# Substitutions in a minibinder against a GreA/GreB domain protein

The starting design was a helical 70-residue minibinder set against a Paenibacillus protein containing a transcription elongation factor GreA/GreB C-terminal domain.

Starting design: MTLEEAYERLEKALESGDYDEEKLKRLFAAFQRAVLKPEMIPDEEMDEETRKELRELAERVVKRVEEALQ

Target: MNHSLLLQTSRTQLVKQLLYFDEERNGFLNHYYPGKHPQRKQAEELINRYCTVLEQLLSDYSEEKLCSSVLIGSRLDLRYLADGYIDTYTIVFPAYTDPAEGKISWLSPLGMQLLMAQRNHEYELEVPSGKISVMIDNISFENSGEVDSAV

In silico complex, binder last:
């Protein structure tokens, strides 16, 4: 499959994410954060920031920009700075969660912290044991960003 | 390595005193990586009491490791 076709397929999926958040946001939030759920506002703010990132990416779209930050559908290599171990994760919509395959929901505590993180930047992840220093060594878009169909 | 396995190895070392600073730091790093597994689970799929118990366990482990490294 040539790179131009792969890049266009990825662009189409990201456009579908923008349309989904424009048209189905309230249904999505009502499903996962009904009523005045304390995390609903946080999720809404995250959606707003993500959509801004997508709009900027799509306005000047390139493979380099597609792989520069973590998107819904990105596969990433997370390196733990304390001991050099590397884990691989793929960020997905909640309906496609599969922890055994490293597919984590963007709504999970780990997923929310990784979304929009930049390649080759250091971050401190907030976990119950304190903070874990990490770096994202590699990002690829795996076309795993299919929107929730059951919402 | 599971969180239970990582915790048991660290706990055993702390109780027996069978560690130097390097070994304790490695055991703690493995524990921290294992703590990420529950963070892959969305809040709506893990009950509040289980999440609280994990936080309390992690906080106790941190205090014990810090004291041992003094």
């Amino acid at each position: 499959m040539n790179h131009s076709l792969l890049l266009q397929t990825s662009r189409t999926q990201l456009v579908k994410q923008l349309l989904y958040f424009d048209e189905e946001r309230n249904g999505f939030l009502n499903h996962y954060y009904p009523g005045k759920h304390p995390q609903r506002k946080q999720a809404e703010e995250l959606i707003n920031r993500y959509c801004t990132v997508l709009e900027q990416l799509l306005s000047d779209y390139s493979e380099e920009k597609l792989c520069s930050s973590v998107l819904i559908g990105s596969r990433l290599d997370l390196r733990y700075l304390a001991d050099g171990y590397i884990d691989t994760y793929t960020i997905v919509f909640p309906a496609y969660t599969d922890p055994a395959e490293g597919k984590i929901s963007w709504l999970s505590p780990l997923g929310m912290q990784l979304l929009m993180a930049q390649r080759n930047h250091e971050y401190e992840l907030e976990v119950p044991s304190g903070k874990i220093s990490v770096m994202i060594d590699n990002i690829s878009f795996e076309n795993s960003g299919e929107v929730d169909s059951a919402v | 390595m599971t969180l239970e396995e990582a915790y048991e190895r660290l706990e055993k070392a702390l109780e027996s005193g069978d560690y130097d600073e390097e070994k304790l730091k490695r055991l703690f790093a493995a524990f921290q990586r294992a703590v990420l597994k529950p963070e892959m689970i969305p809040d709506e799929e893990m009950d509040e009491e289980t999440r609280k118990e994990l936080r309390e366990l992690a906080e106790r482990v941190v205090k014990r490791v810090e004291e041992a490294l003094q």

Binder helix 2 formed most of the interface, reaching from the target's strand residues Tyr80 and Tyr89 to its loop at Pro128 and Ser129. Helix 3 met the same loop through Ala58 and Val62. All structures and substitution effects came from computational prediction, not measurement. Each variant was built on and compared with the best design so far, called the parent sequence.

## Glu39 to Ala

Binder Glu39 lay against target Pro109 and Pro128 and shared a backbone hydrogen bond with Leu110. Predicted affinity showed no real departure from the parent sequence, which was retained. Alanine kept only the hydrogen bond, suggesting that the glutamate side chain contributed little.

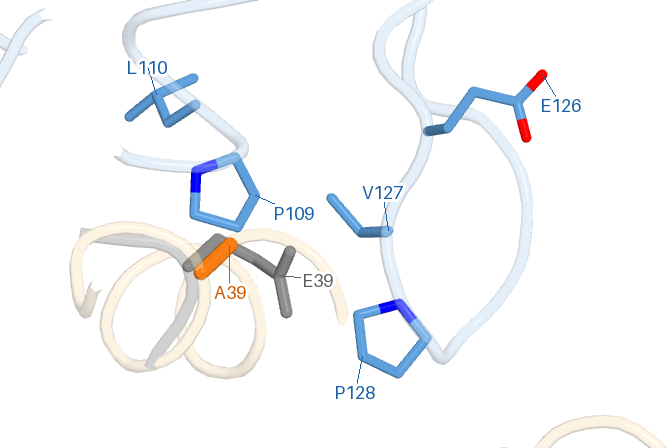
Glu39 to Ala near target Pro109, Leu110 and Pro128, with the old side chain gray, the new one orange and target residues blue. Here and below, any dashes link polar atoms that lie close in one sampled model; the text goes by what most predictions agree on, which may be fewer bonds.

## Phe31 to Met and Arg33 to Tyr

Phe31 grazed target Ser129, while Arg33 rested on target Tyr80 and Tyr85 and formed a salt bridge with Asp83. Our model estimated that the pair diminished binding, and it was dropped. No reliable pose emerged. Tyrosine cannot form the salt bridge, which was one possible cause.

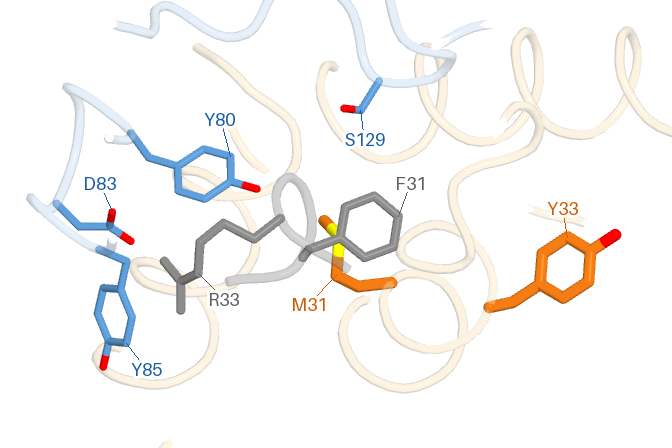
Phe31 to Met and Arg33 to Tyr, overlaid on the parent pose near target Tyr80, Asp83, Tyr85 and Ser129.

## Glu39 to Asn

Glu39, beside target Pro109, Leu110 and Pro128, became a shorter, neutral amide. Expected affinity stayed about level, so the parent sequence stood. Asparagine made no lasting contact, and binder Leu36 traded target Ile132 for Leu110. Glutamate again appeared dispensable.

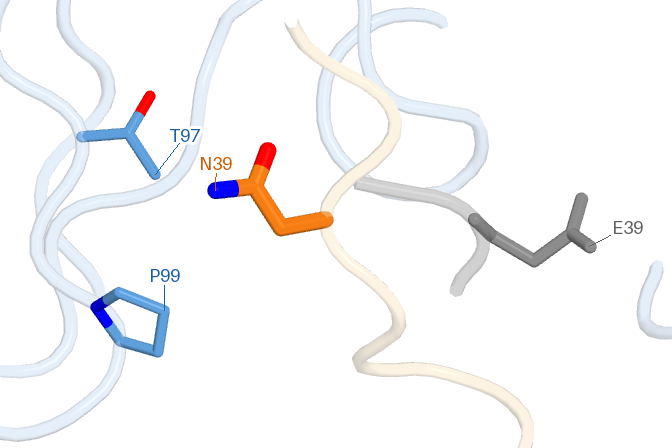
Glu39 to Asn near target Thr97 and Pro99, with the old binder overlaid on the new pose.

## Arg55 to Glu and Glu59 to Gln

Both helix 3 residues only brushed target Pro128. Computed affinity was comparable to that of the parent sequence, and neither substitution was kept. Glu55 settled against Pro128 while Gln59 stayed marginal, hinting that this edge tolerated rearranged charges.

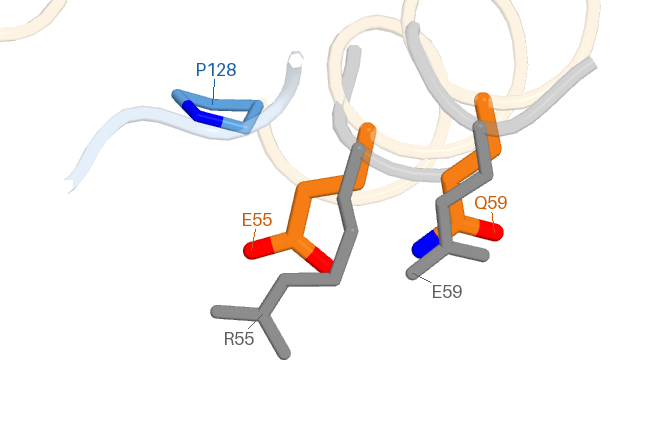
Arg55 to Glu and Glu59 to Gln beside target Pro128.

## Val35 to Ile and Ala58 to Tyr

Val35 and Ala58 both met target Pro128, and Ala58 also touched Ser129. The model estimated weaker binding, and the parent sequence remained. The variant could not be placed confidently. Enlarging both side chains may have crowded the target loop.

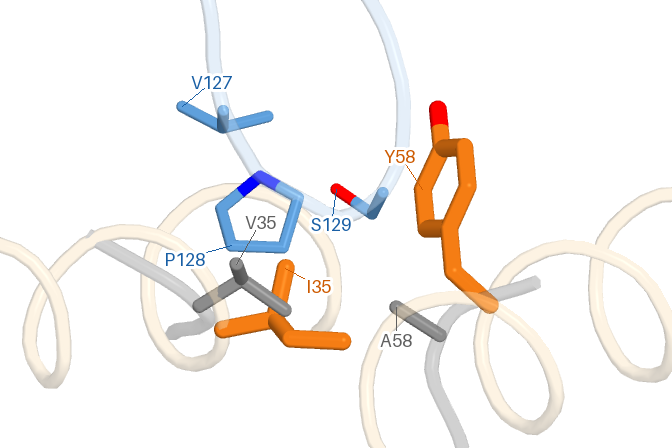
Val35 to Ile and Ala58 to Tyr around target Val127, Pro128 and Ser129.

## Arg33 to Lys and Glu44 to Leu

Arg33 engaged target Tyr80, Asp83 and Tyr85, while binder loop residue Glu44 skimmed target Tyr32. Predicted affinity fell, and the pair was discarded. The pose was uncertain. Lysine keeps the charge but lacks arginine's flat guanidinium group, which suits aromatic neighbours, although Leu44 could also have been responsible.

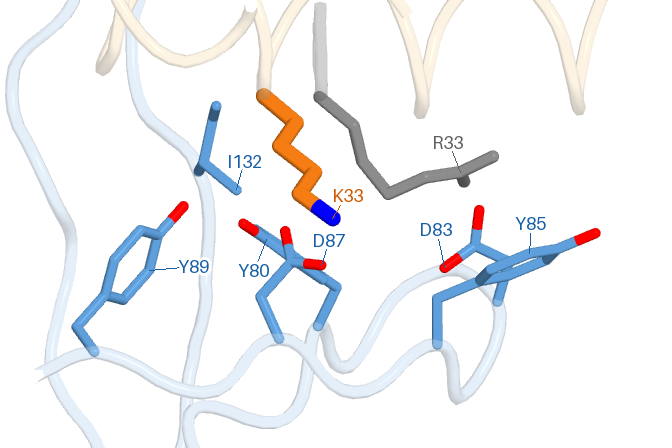
Arg33 to Lys, overlaid on the parent pose near target Tyr80, Asp83 and Tyr85.

## Glu59 to Ile

Glu59 scarcely reached target Pro128. Modelled affinity was essentially that of the parent sequence, which was kept. Isoleucine remained just as peripheral, probably burying too little surface to matter.

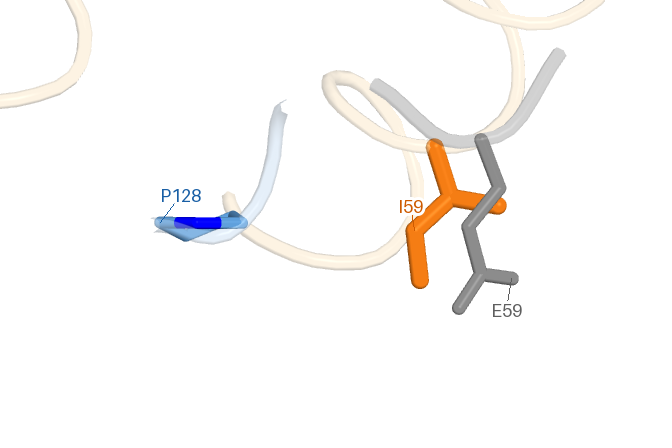
Glu59 to Ile beside target Pro128.

## Arg33 to Met and Met40 to Leu

Arg33 paired with target Asp83 beside the tyrosines, and Met40 contacted target Tyr89, Pro99 and Ile104. Our model estimated reduced binding, so neither substitution advanced. No dependable pose was found. Either the lost charge or leucine's shorter, branched shape might have contributed.

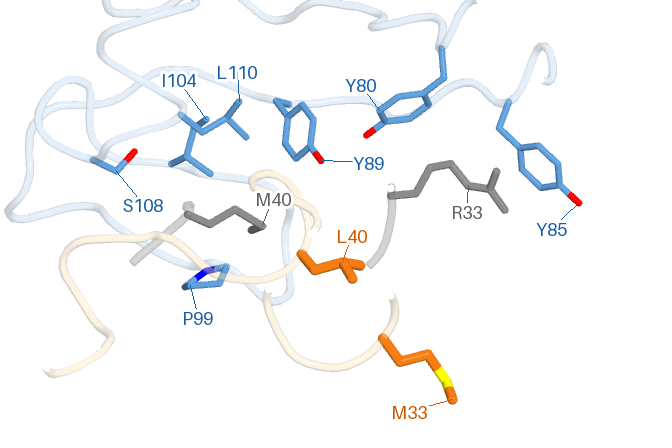
Arg33 to Met and Met40 to Leu, overlaid on the parent pose near target Tyr80, Tyr85, Tyr89 and Ile104.

## Pro38 to Lys and Glu59 to Leu

Pro38 in helix 2 had no consistent target contact, and Glu59 grazed target Pro128. Predicted affinity rose, and this variant became the parent sequence.

Neither new side chain added contacts, but their surroundings shifted. Binder Lys37 gained a salt bridge with target Asp87, Met40 exchanged target Tyr89 for Pro109, and Glu39 released target Pro109 and Leu110. Proline interrupts helical hydrogen bonding, so its removal may have let helix 2 resettle, though that substitution was never tested alone.

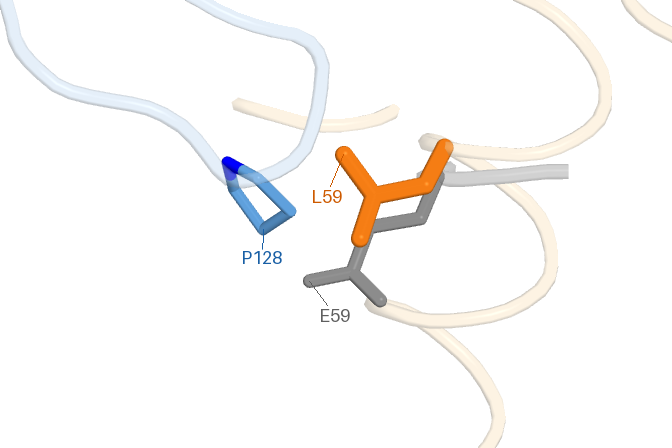
Glu59 to Leu beside target Pro128.

## Leu36 to His and Leu59 to Glu

Leu36 sat among target Tyr80, Leu110, Val127 and Ile132, while Leu59 brushed target Pro128. Computed affinity declined from the parent sequence, which stood. Histidine hydrogen-bonded to Tyr80 but lost Ile132. Binder Met40 moved from target Pro109 to Tyr89 and Ile104, and binder Arg55 left Pro128. A polar ring may have suited this hydrophobic patch poorly, but the reversion at the still peripheral position 59 confounded that reading.

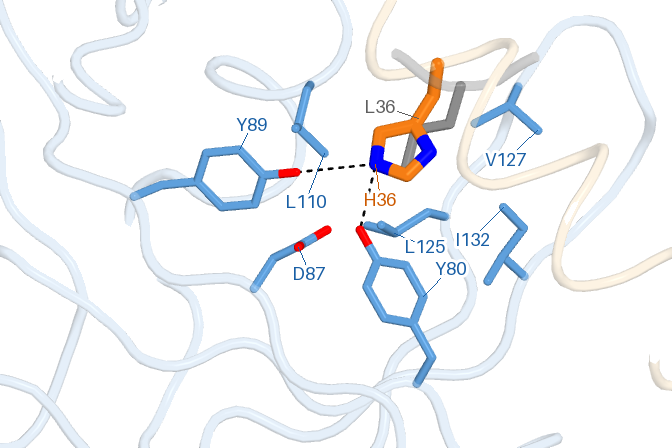
Leu36 to His among target Tyr80, Leu110, Val127 and Ile132.

## Leu36 to Gln and Glu39 to Val

Leu36 occupied the same hydrophobic patch, and Glu39 leaned on target Pro128. The model estimated that the pair diminished binding, and it was set aside. Placement was unreliable. Since position 39 had tolerated other substitutions, a polar amide at 36 seemed the likelier cause.

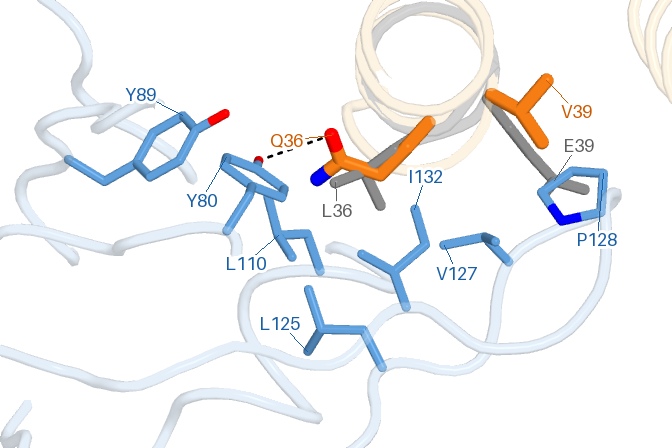
Leu36 to Gln and Glu39 to Val near target Tyr80, Leu110, Val127 and Pro128.

## Met40 to Phe and Ala58 to Asp

Met40 lay against target Pro109 and Leu110, and Ala58 against target Pro128 and Ser129. Expected affinity fell, leaving the parent sequence in place. Without a trustworthy pose, a rigid ring at 40 and a partly buried charge at 58 were both plausible explanations.

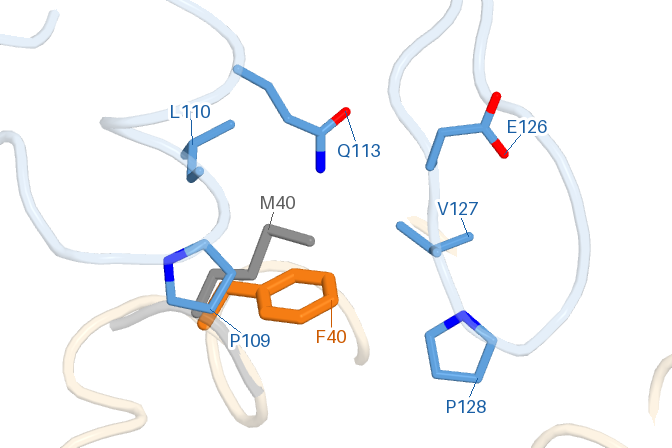
Met40 to Phe near target Pro109, Leu110 and Val127.

## Gln32 to Thr and Ala58 to Tyr

Binder Gln32 hydrogen-bonded to the backbone and side chain of target Ser129 and touched Ile132, while Ala58 met target Pro128 and Ser129. The prediction was a decline in affinity, and the pair was dropped. Thr32 retained only Ile132 and Tyr58 only Ser129, while binder Val35 and Val62 lost their loop contacts. Threonine was probably too short for the hydrogen bonds, and tyrosine possibly too bulky.

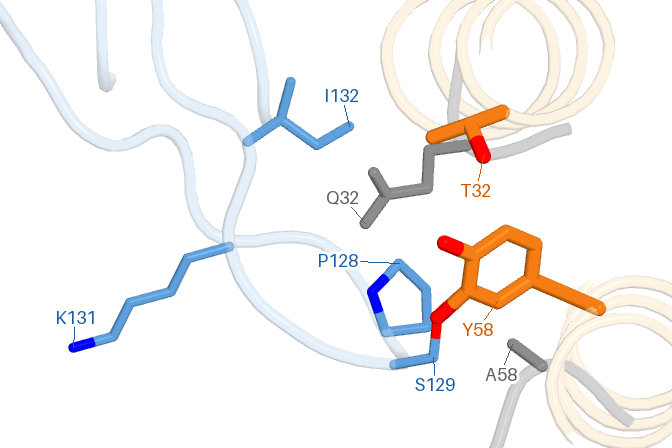
Gln32 to Thr and Ala58 to Tyr near target Pro128, Ser129 and Ile132.

## Gln32 to Met and Arg33 to Ile

Gln32 supplied the hydrogen bonds to target Ser129, and Arg33 the salt bridge to target Asp83. Our model estimated greatly diminished binding, so the parent sequence was kept. No convincing pose formed. Neither hydrophobic side chain could reproduce those polar interactions, which likely explained the loss.

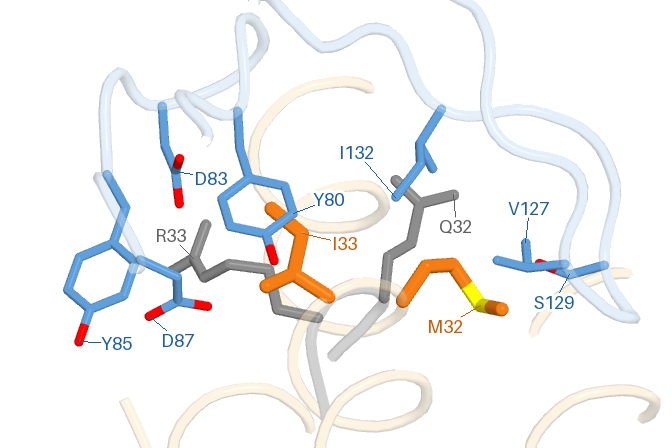
Gln32 to Met and Arg33 to Ile near target Tyr80, Asp83, Tyr85 and Ser129.

## Ala58 to Ile

Ala58 presented a methyl group to target Pro128 and Ser129. Predicted affinity rose sharply, and the variant became the parent sequence. Isoleucine touched the same residues, while binder Val35 gained Ser129, and Met40 gained target Val127 and a backbone hydrogen bond with Leu110. A medium-sized aliphatic side chain may have filled the space beside the loop and seated helix 2 more snugly.

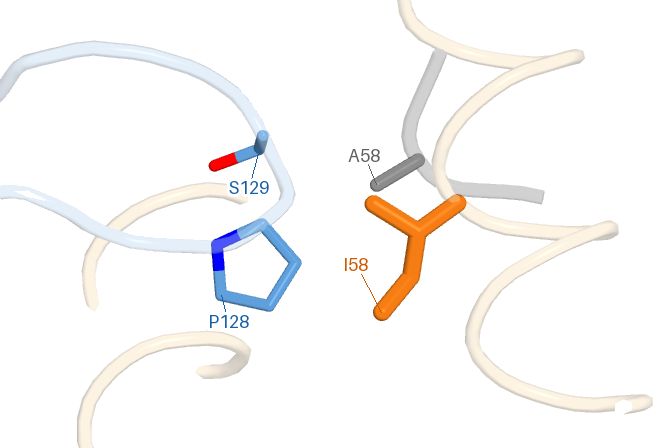
Ala58 to Ile against target Pro128 and Ser129.

## Val35 to Tyr and Leu59 to Glu

Val35 rested on target Pro128 and Ser129, with Leu59 at the fringe of Pro128. Modelled affinity declined steeply, and neither substitution was retained. Tyr35 kept both contacts, but Glu59 had no stable partner, binder Ile58 lost Pro128, and binder Pro42 lost target Pro109. The ring may have wedged the loop away from Ile58, although its effect was not isolated.

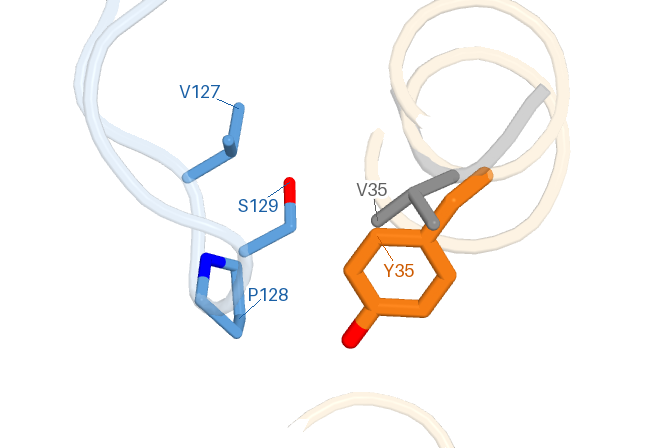
Val35 to Tyr beside target Val127, Pro128 and Ser129.

## Arg33 to Asp and Pro42 to His

Arg33 contacted target Tyr80, Asp83 and Tyr85, while loop residue Pro42 met target Ser108 and Pro109. The model estimated much weaker binding, and the variant was discarded. Its pose was unresolved. Repulsion between Asp33 and target Asp83 was a plausible cause, with histidine's share unknown.

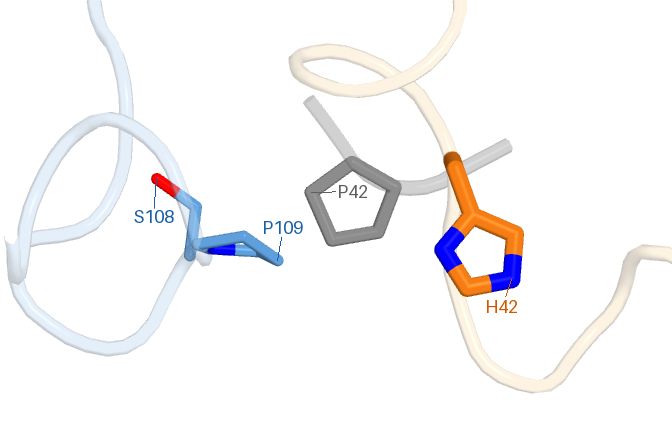
Pro42 to His, overlaid on the parent pose beside target Ser108 and Pro109.

## Leu36 to Val and Pro42 to Asn

Leu36 touched target Leu110, Val127 and Ile132, and Pro42 touched target Ser108 and Pro109. Expected affinity rose, and both substitutions entered the parent sequence. Valine kept only Leu110 and asparagine had no persistent contact, so the contacts did not explain the gain. Unlike histidine and glutamine, valine did keep position 36 nonpolar.

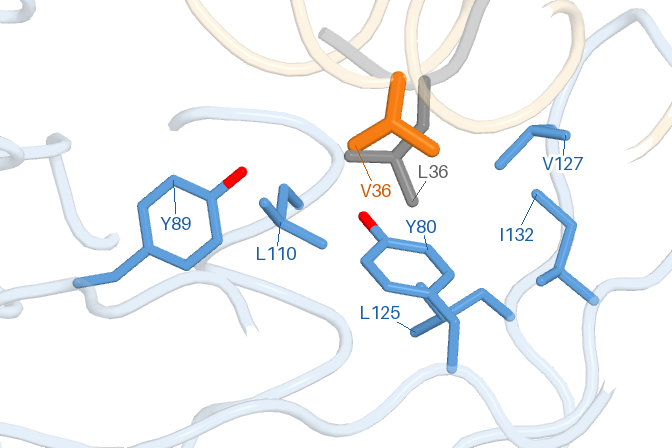
Leu36 to Val near target Leu110, Val127 and Ile132.

## Ile58 to Ala

Ile58, lying against target Pro128 and Ser129, was returned to alanine. Computed affinity showed a large decline, and isoleucine was kept. Alanine still reached both residues, but binder Gln32 lost its hydrogen bond to the Ser129 backbone. This supported the inference that isoleucine's bulk steadied neighbouring interactions.

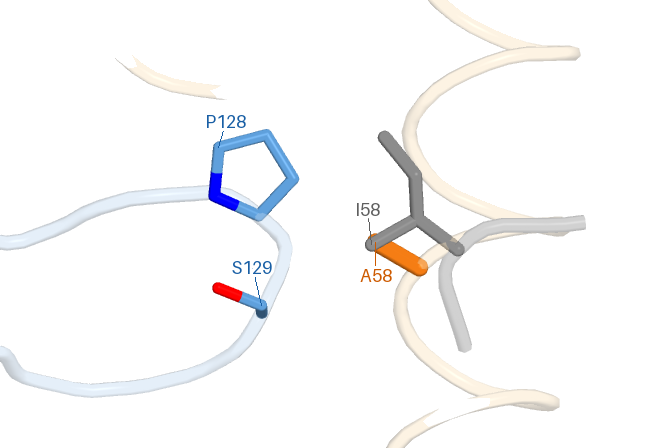
Ile58 to Ala against target Pro128 and Ser129.

## The final design and what the target wants

The best design carried Leu36 to Val, Pro38 to Lys, Pro42 to Asn, Ala58 to Ile and Glu59 to Leu. It was predicted to bind far better than the starting design, with a confidently modelled interface.

Final design: MTLEEAYERLEKALESGDYDEEKLKRLFAAFQRAVVKKEMINDEEMDEETRKELRELILRVVKRVEEALQ

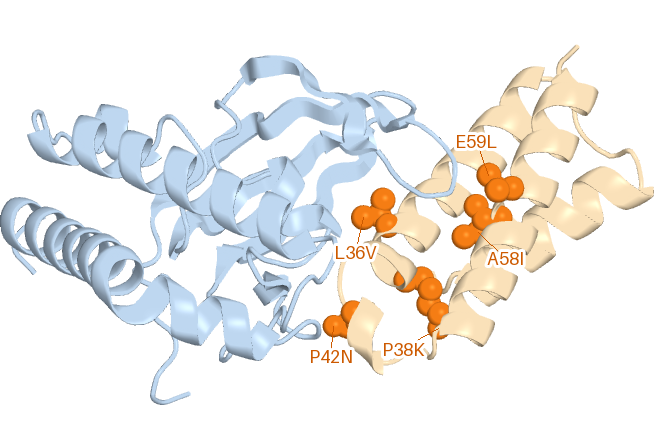
The final complex, with the target pale blue, the binder pale orange and side chains that differ from the start as orange spheres.

The predictions favored a close fit around target Pro128 and Ser129. Isoleucine at binder position 58 had the clearest support, having been tested alone in both directions. Val35 and Val62 lined the same loop, and Gln32 provided an amide long enough to hydrogen-bond with Ser129.

Along helix 2, the favored design placed Arg33 against target Tyr80, Tyr85 and Asp83, and Lys37 against target Asp87. Nonpolar Val36 and Met40, with Ile41 in the following loop, gathered around target Leu110. Binder positions 39, 55 and 59 appeared more tolerant, and removing the helical proline at 38 may have helped.

The predictions disfavored variants that replaced Gln32, Arg33 or Met40, put polar residues at 36, enlarged Val35, or placed tyrosine or aspartate at 58. All of these came from paired substitutions, so each caution was less certain than the preference for Ile58.